# Tuning a minibinder against TraD

The target is the conjugal transfer protein TraD from Chlamydiia.

Target sequence: MDLNLEEEKKKLALKKSRIEAKEKRLKEKERKVRTRRLIELGGLVSKAGIEELNNNALLGALLDIKEKLKEESTVKKWKDKGAAAFEKDKAENGEALIVSFDAEPPREAKDILRNLGLRWNRFRREWQGYGKKDLLEKELKEFGAMIESVE

Starting binder sequence: PSKEEQFDALDDEEFALPDDFKDALKMDVLRMKSRLRKVAGTGDEAAIAAIYRAYTTFVEETTKNNIRWKKELEEQDEAVLAQ

Here is the predicted structure of the unmutated complex.
Amino acid sequence: MDLNLEEEKKKLALKKSRIEAKEKRLKEKERKVRTRRLIELGGLVSKAGIEELNNNALLGALLDIKEKLKEESTVKKWKDKGAAAFEKDKAENGEALIVSFDAEPPREAKDILRNLGLRWNRFRREWQGYGKKDLLEKELKEFGAMIESVE
Amino acid sequence: PSKEEQFDALDDEEFALPDDFKDALKMDVLRMKSRLRKVAGTGDEAAIAAIYRAYTTFVEETTKNNIRWKKELEEQDEAVLAQ
């Protein structure tokens, strides 16, 4: 028996093991992406205020919506209505903001940031969160805050 | 590696990272998109590349630090349990 053949069999087995590990990681990523997508869709049901519908009633409503997809003008109207709802939520609950300072701010400024829903992020060394930009600018004007909207 | 492959690699590492690092990544993706919108019509490839490089550098450095921080926390937990 050729000793070179036994080494080639070991190399092939190692390659198979590596391929299987990559396939498992890809499958886990696909499952994670699908789960995130399903959670997002459930969040839309909640935002629309219909999460408490019976499952059959909710499915029936969605099937009715599916029948209307044939009309492109209807989909555009839905997109505009959804965009308006998100903008209203942004006005009431804020937008994604980053707040930074040239030097460590005083405790008063930190308390204002925390009360307004921003959190210190140690990795970026900045304050991050959702907030109302105009309010933060007003409250932090005297502290030299640099406020960036990332939406 | 392509820019798409770089983003995929970041997704693959998500399970090993602290929640506040994941929050920083989400904000950095938003920041990167916002800054790219500002330069998209200019054709300034150097500015575009710099934005991607800054994001990639942040992820690489913080991933290395996260591995170190996990090791330090595990050593602290072992010391506490040994007492």
């Amino acid at each position: 028996m050729d000793l070179n053949l036994e080494e080639e069999k070991k190399k092939l087995a190692l390659k198979k093991s590596r391929i299987e590990a990559k396939e498992k990681r890809l499958k886990e990523k696909e499952r994670k992406v699908r789960t995130r997508r399903l959670i997002e869709l459930g969040g839309l049901v909640s935002k629309a205020g219909i999460e408490e519908l019976n499952n059959n009633a909710l499915l029936g409503a969605l099937l009715d919506i599916k029948e209307k997809l044939k009309e492109e003008s209807t989909v555009k109207k839905w997109k505009d209505k959804g965009a308006a709802a998100f903008e209203k939520d942004k006005a009431e609950n804020g937008e994604a903001l980053i707040v930074s300072f040239d030097a460590e701010p005083p405790r008063e400024a930190k308390d204002i940031l925390r009360n307004l829903g921003l959190r210190w992020n140690r990795f970026r060394r900045e304050w991050q969160g959702y907030g109302k930009k105009d309010l933060l600018e007003k409250e932090l004007k005297e502290f030299g805050a640099m406020i960036e909207s990332v939406e | 590696p392509s820019k798409e492959e770089q983003f995929d690699a970041l997704d693959d590492e998500e399970f090993a990272l602290p929640d506040d690092f994941k929050d920083a990544l989400k904000m950095d993706v938003l920041r990167m998109k916002s800054r790219l919108r500002k330069v998209a019509g200019t054709g300034d490839e150097a500015a575009i590349a710099a934005i991607y490089r800054a994001y990639t550098t942040f992820v690489e450095e913080t991933t290395k630090n996260n591995i170190r921080w996990k090791k330090e926390l595990e050593e602290q937990d072992e010391a506490v349990l040994a007492q």

Every structure and binding outcome here is a computational prediction, and none has been measured in the lab.

## Round 1: D11E

D11, in the binder's first helix, has no lasting contact with TraD. Can we order D11E without worrying about losing binding?

Yes, predicted binding holds steady. The longer acid only grazes target R25, probably too lightly to matter, so we keep the starting binder as our working design.

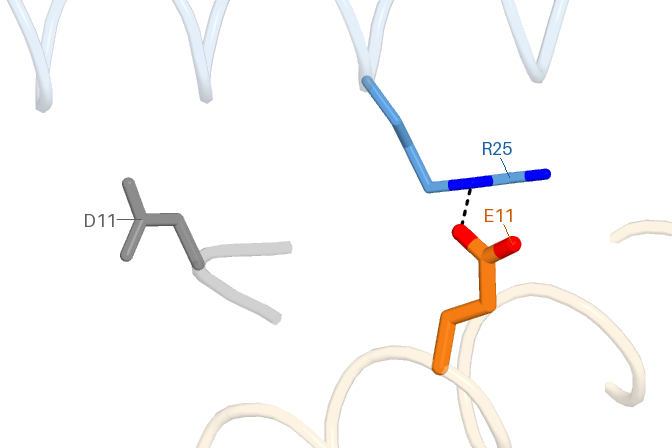
D11E near target R25, with the old side chain in gray, the new one in orange and target residues in blue. Throughout, dashed lines are the polar contacts of just the one model drawn; a bond that most other predictions lack is treated as absent in the text.

## Round 2: K26E, D28E and D77E

Binder D28 lies against target R124 and forms a salt bridge with it, but also sits near the like-charged target E126. K26 in the first helix and D77 in the second make no regular contact. Do K26E, D28E and D77E strengthen or weaken the complex?

They are predicted to strengthen it, and all three enter the working design. E28 keeps the salt bridge without crowding E126, while E26 and E77 stay clear of the target. The binder shifts: its A24 meets target F123 and its D23 gains a backbone hydrogen bond to target Q128, though its D20 loses hold of target N121 and F123. Less repulsion may contribute, but no single mutation can take the credit.

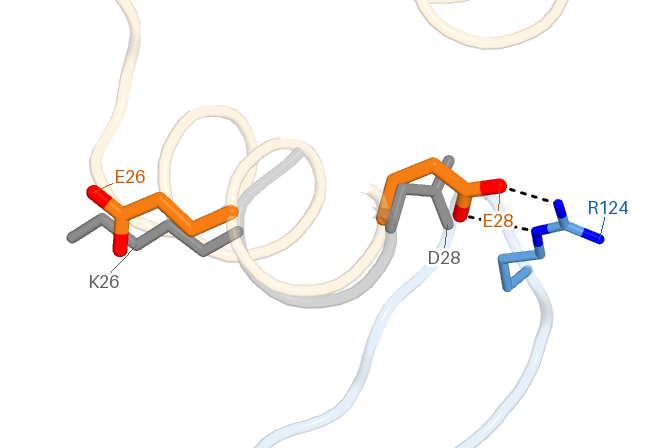
D28E and K26E, shown with target R124.

## Round 3: E4M, A24G and E28F

In the binder's first helix, E4 brushes target R18, A24 rests on target F123, and E28 pairs with target R124. Plainly, do E4M, A24G and E28F help or harm binding?

They harm it badly in the prediction, which no longer places the binder reliably. Glycine removes a packing methyl group and tends to loosen helices, while phenylalanine swaps a salt bridge for a bulky ring. Either could be responsible, and we drop the set.

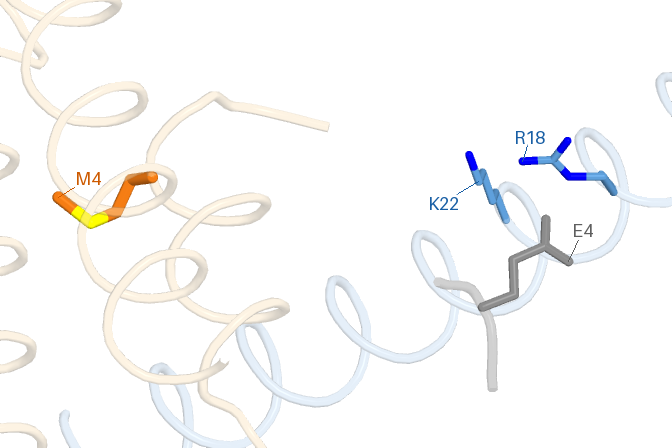
E4M beside target R18 and K22.

## Round 4: M27A

Binder M27 reaches from the first helix to I98 and Q128 on the target's strands. Is M27A safe to order?

No, predicted binding falls sharply and no convincing complex forms. Alanine is probably too short to cover this patch, leaving a gap where methionine supplied nonpolar contact. We keep M27.

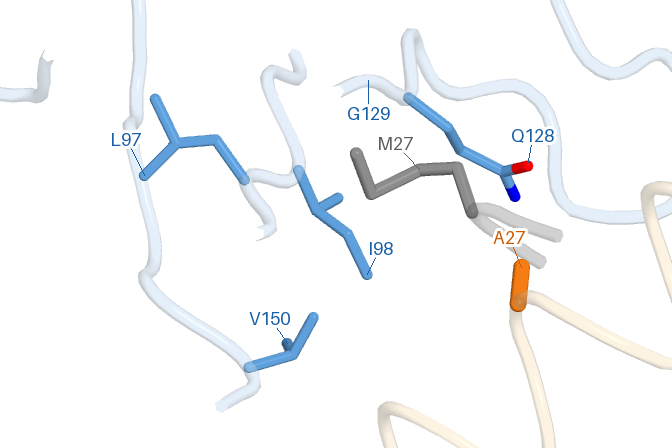
M27A facing target L97, I98, Q128, G129 and V150.

## Round 5: E4F

Binder E4, near the N-terminus, makes only glancing contact with target R18. Does E4F make the complex stronger or weaker?

Neither, according to the model. The binder shifts, and the ring finds no lasting partner. This position seems to contribute little, so the working design stands.

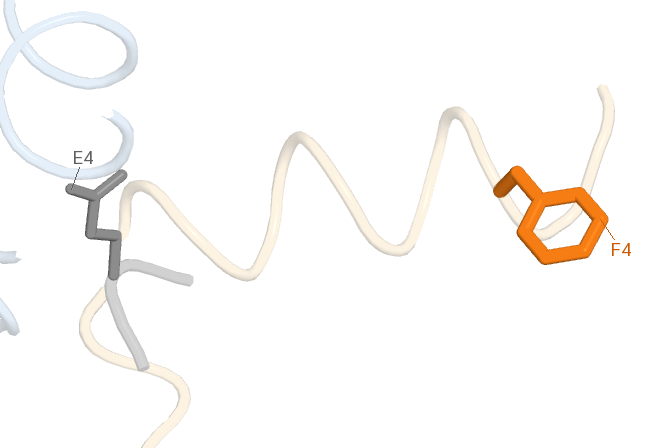
E4F, with no target residue close enough to draw.

## Round 6: R68K

R68, in the binder's second helix, does not engage TraD. Is R68K a help or a harm?

Neither, really: computed binding is about the same. The binder repositions, but lysine keeps the positive charge and also stays off the target, so little change makes sense. R68 stays.

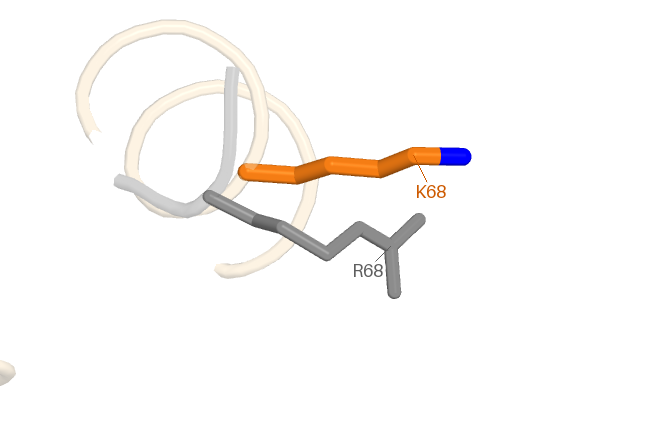
R68K, with no target residue in drawing range.

## Round 7: D23N, A24S and M27L

Binder D23 has a salt bridge to target R119 and a backbone hydrogen bond to target Q128. Binder A24 touches target F123, and M27 lies against target I98 and Q128. Can we order D23N, A24S and M27L without risking binding?

No, expected binding drops steeply and the binder's placement becomes uncertain. These modest substitutions remove a charge, put a hydroxyl beside an aromatic ring and add a branch at a packing position. Their effects can't be separated, and none is kept.

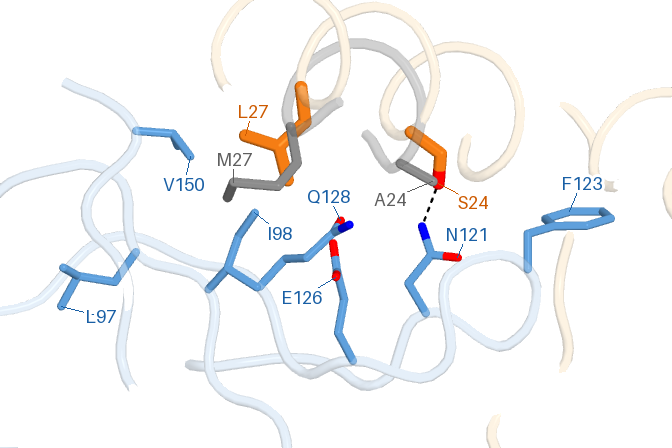
M27L and A24S among target residues including I98, F123 and Q128.

## Round 8: F7Y

Early in the first helix, binder F7 leans on target R25. Does F7Y tighten or loosen the complex?

It is predicted to do neither. Tyrosine loses the R25 contact at no evident cost, suggesting that the ring was adding little there. We stay with F7.

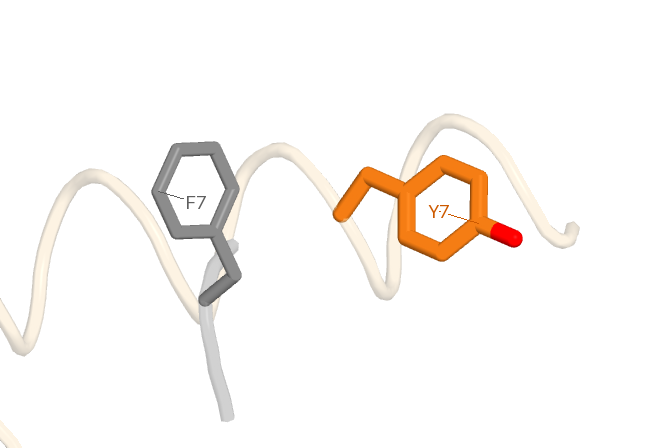
F7Y, with no target residue near enough to show.

## Round 9: E4I, F58L and N66H

Binder E4 skims target R18. In the binder's second helix, F58 sits against target F123 and R124, and N66 hydrogen bonds to target R122. Put simply, do E4I, F58L and N66H help or hurt?

They hurt predicted binding severely, leaving no trustworthy arrangement, and we discard them. Since position 4 tolerated phenylalanine, suspicion falls on the other two. Leucine offers the target's R122–R124 loop less surface, and histidine may not reproduce asparagine's hydrogen bond.

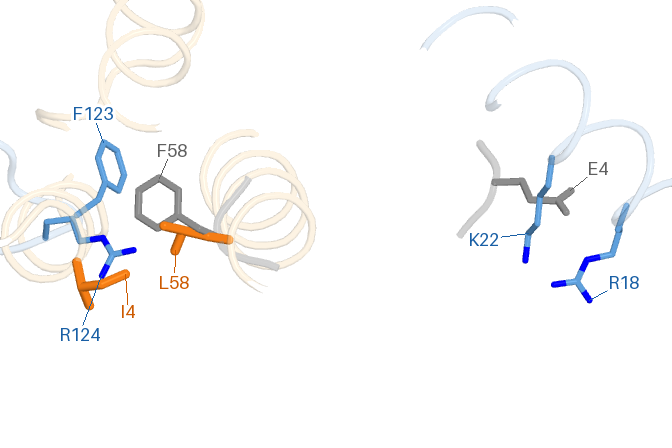
F58L and E4I, shown with target F123, R124, R18 and K22.

## Round 10: E28W

Binder E28 forms a salt bridge with R124 in that target loop. Could we order E28W and expect binding to survive?

No, the model shows a large loss and cannot settle on a complex. Tryptophan removes the charge and adds a broad, rigid ring that may not fit beside the loop. Round 3 also put an aromatic here, though with other mutations. E28 remains.

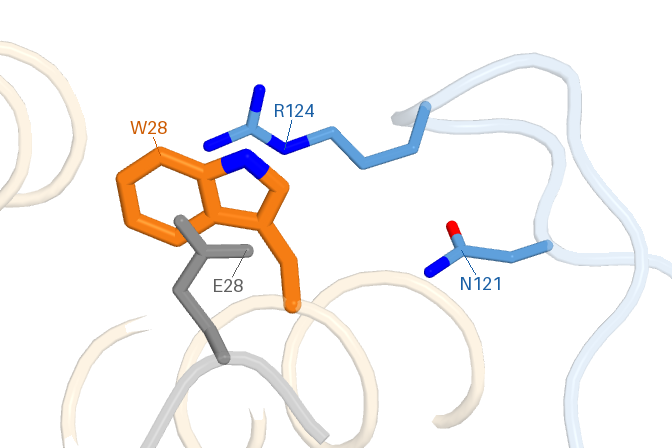
E28W next to target N121 and R124.

## Round 11: P18E

P18 sits within the binder's first helix and has no persistent target contact. Does P18E strengthen the complex or weaken it?

It strengthens the predicted complex greatly and joins the working design. E18 itself only brushes target K29, but the binder resettles. Its F7 and D11 engage target R18 and its E13 pairs with target R122, while its R37 leaves target E151.

The benefit is probably indirect. Proline cannot donate a backbone hydrogen bond, so replacing it may let the helix take a better-fitting shape. Extra negative charge should also suit this basic surface.

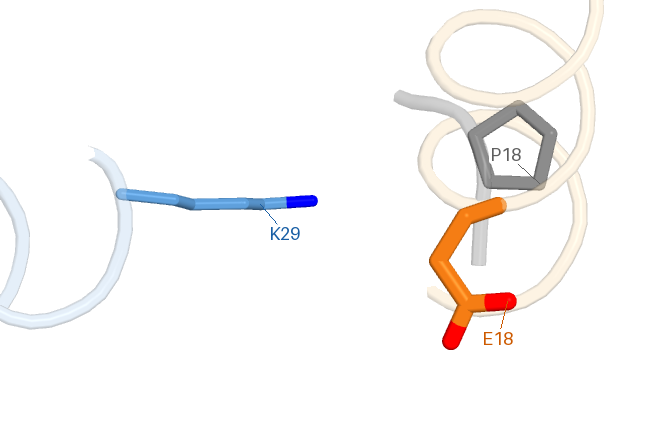
P18E near target K29.

## Round 12: A16S

Binder A16, in the first helix, just reaches target R122. Does A16S do binding good or harm?

Neither, in the prediction. Serine adds a hydrogen bond to R122, but that may merely replace one with water. We keep alanine.

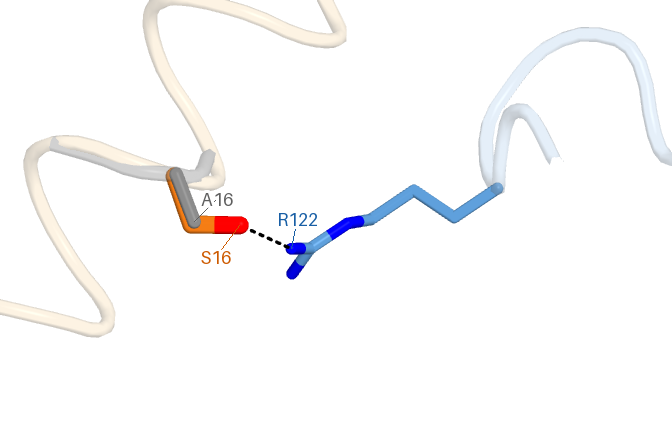
A16S beside target R122.

## Round 13: E13R

Binder E13, on the same helix, makes a salt bridge with target R122. Can we order E13R without giving up binding?

Yes, binding is expected to hold. The new arginine makes no regular target contact, while binder D8 picks up a salt bridge and other contacts with target R25. That may compensate, or the original pair may have been worth little. The working design is unchanged.

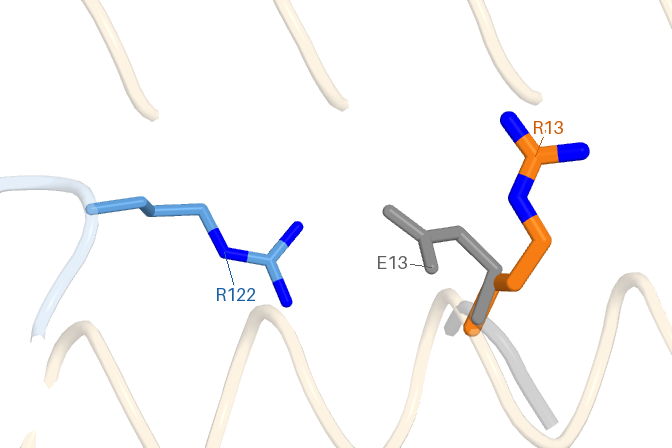
E13R, shown with target R122.

## Round 14: F15I, M27I and E28M

Binder F15 rests against target R25 and K29, M27 covers target A96, I98, R124 and Q128, and E28 pairs with target R124. Is the complex stronger or weaker with F15I, M27I and E28M?

Neither: it is modelled as about equal, and we don't adopt them. I15 keeps R25, I27 contacts I98, Q128 and target V150, and M28 lies along R124. Binder D19 loses a salt bridge, and binder D23 and A24 lose backbone hydrogen bonds.

Isoleucine apparently has enough bulk at 27, at least in this combination. The salt bridge at 28 also looks dispensable here, which points toward size or shape as tryptophan's problem.

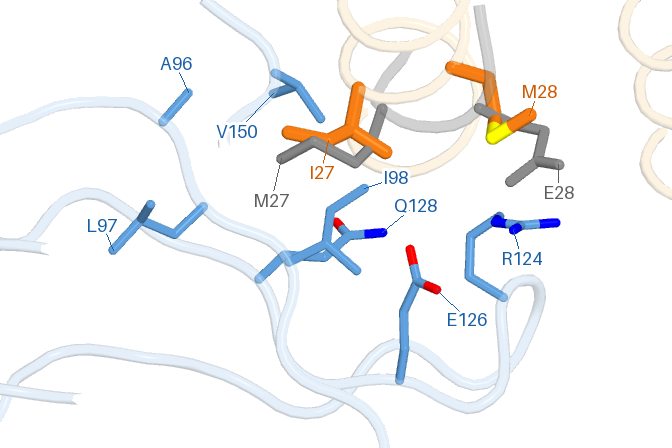
M27I and E28M among target residues including I98, R124, Q128 and V150.

## Round 15: D20N

Binder D20 nestles against target R122 and F123, with a salt bridge to R122 and a backbone hydrogen bond to target N121. In plain terms, does D20N help or harm?

Neither, really, as far as the prediction goes. Asparagine keeps the N121 and F123 contacts and trades the salt bridge for a hydrogen bond to R122's backbone. A compact polar side chain seems sufficient, but with no gain we retain D20.

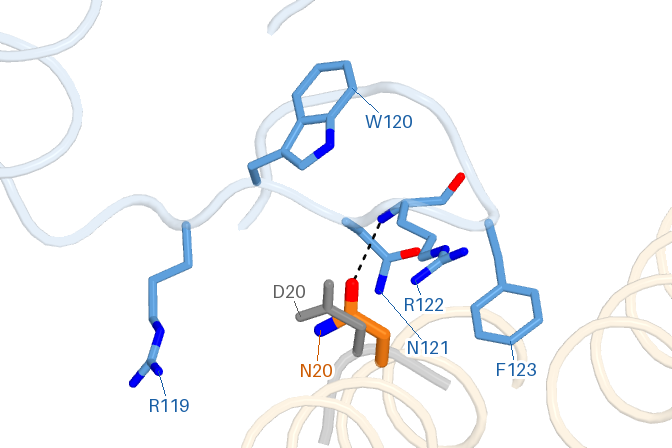
D20N against target N121, R122 and F123.

## Round 16: D20K, F21G and E78Q

Binder D20 holds target N121, R122 and F123, and its neighbor F21 also presses on F123. In the second helix, binder E78 pairs with target K15. Can we safely order D20K, F21G and E78Q?

No, predicted binding collapses, with no dependable placement of the binder. Lysine brings positive charge toward R122, glycine removes an aromatic contact, and glutamine gives up a salt bridge. Any could contribute, and all are dropped.

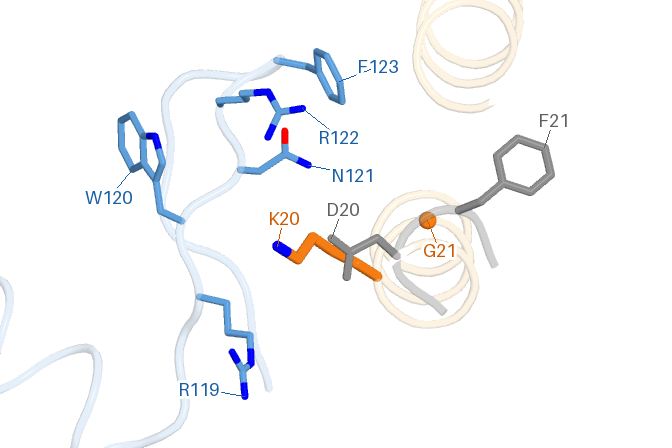
D20K and F21G near target N121, R122 and F123.

## Round 17: F7L

In the current working design, binder F7 lies against target L14 and R18. Does F7L strengthen or weaken the complex?

It strengthens it in the model, and we keep it. L7 now rests on target R25. Binder D8 gains a salt bridge to target K32, and binder D11 leaves target R18 for K29 and K32, while binder E14 loses its pairing with target K22. Unlike tyrosine in round 8, leucine is smaller than phenylalanine, which may let this acidic stretch settle further along the target's basic helix.

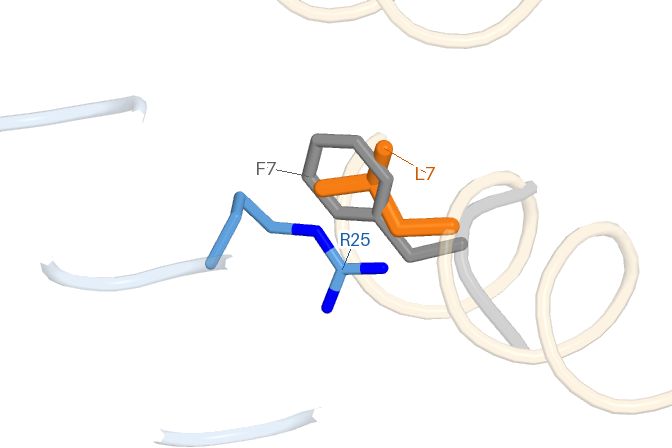
F7L beside target R25.

## The best design

The best design carries F7L, P18E, K26E, D28E and D77E. It is predicted to bind far better than the starting binder, with a confidently modelled interface.

Final binder sequence: PSKEEQLDALDDEEFALEDDFKDALEMEVLRMKSRLRKVAGTGDEAAIAAIYRAYTTFVEETTKNNIRWKKELEEQEEAVLAQ

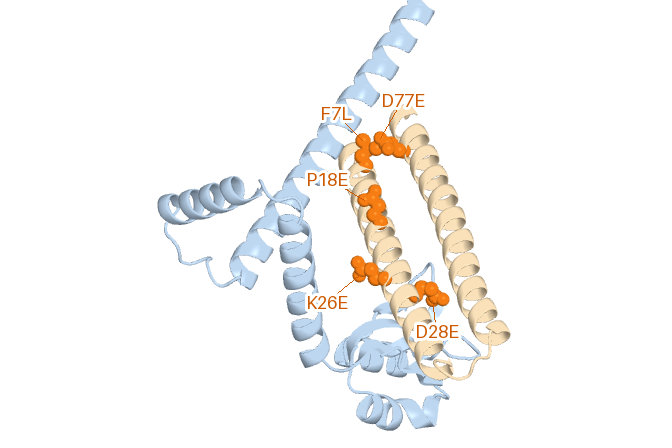
The final complex, with TraD in pale blue, the binder in pale orange and mutated side chains as orange spheres.

## What TraD wants from a binder

At the target's strands, the predictions favor a substantial hydrophobic side chain at binder position 27, covering target A96, I98 and Q128. Methionine serves, isoleucine is tolerated in combination, and alanine appears too small. Nearby, binder L30 contacts target V150, and binder R31 and R35 pair with the target's acidic E126 and E148.

Around the target's R122–R124 loop, the favored design uses binder F21, A24, F58, N66 and W69, though none was tested alone. Position 20 suits a compact polar residue, aspartate or asparagine. Position 28 suits glutamate and accepts methionine in combination. Avoid large aromatics at 28, and be wary of glycine at 21 or 24 and lysine at 20, each seen only in a set predicted to bind poorly.

Along the target's basic helix, from K22 to R36, the predictions favor acids at binder positions 8, 11, 14, 19, 77 and 78. They also prefer leucine to phenylalanine at 7 and, strongly, glutamate to proline at 18, where the likely benefit is a better-seated helix.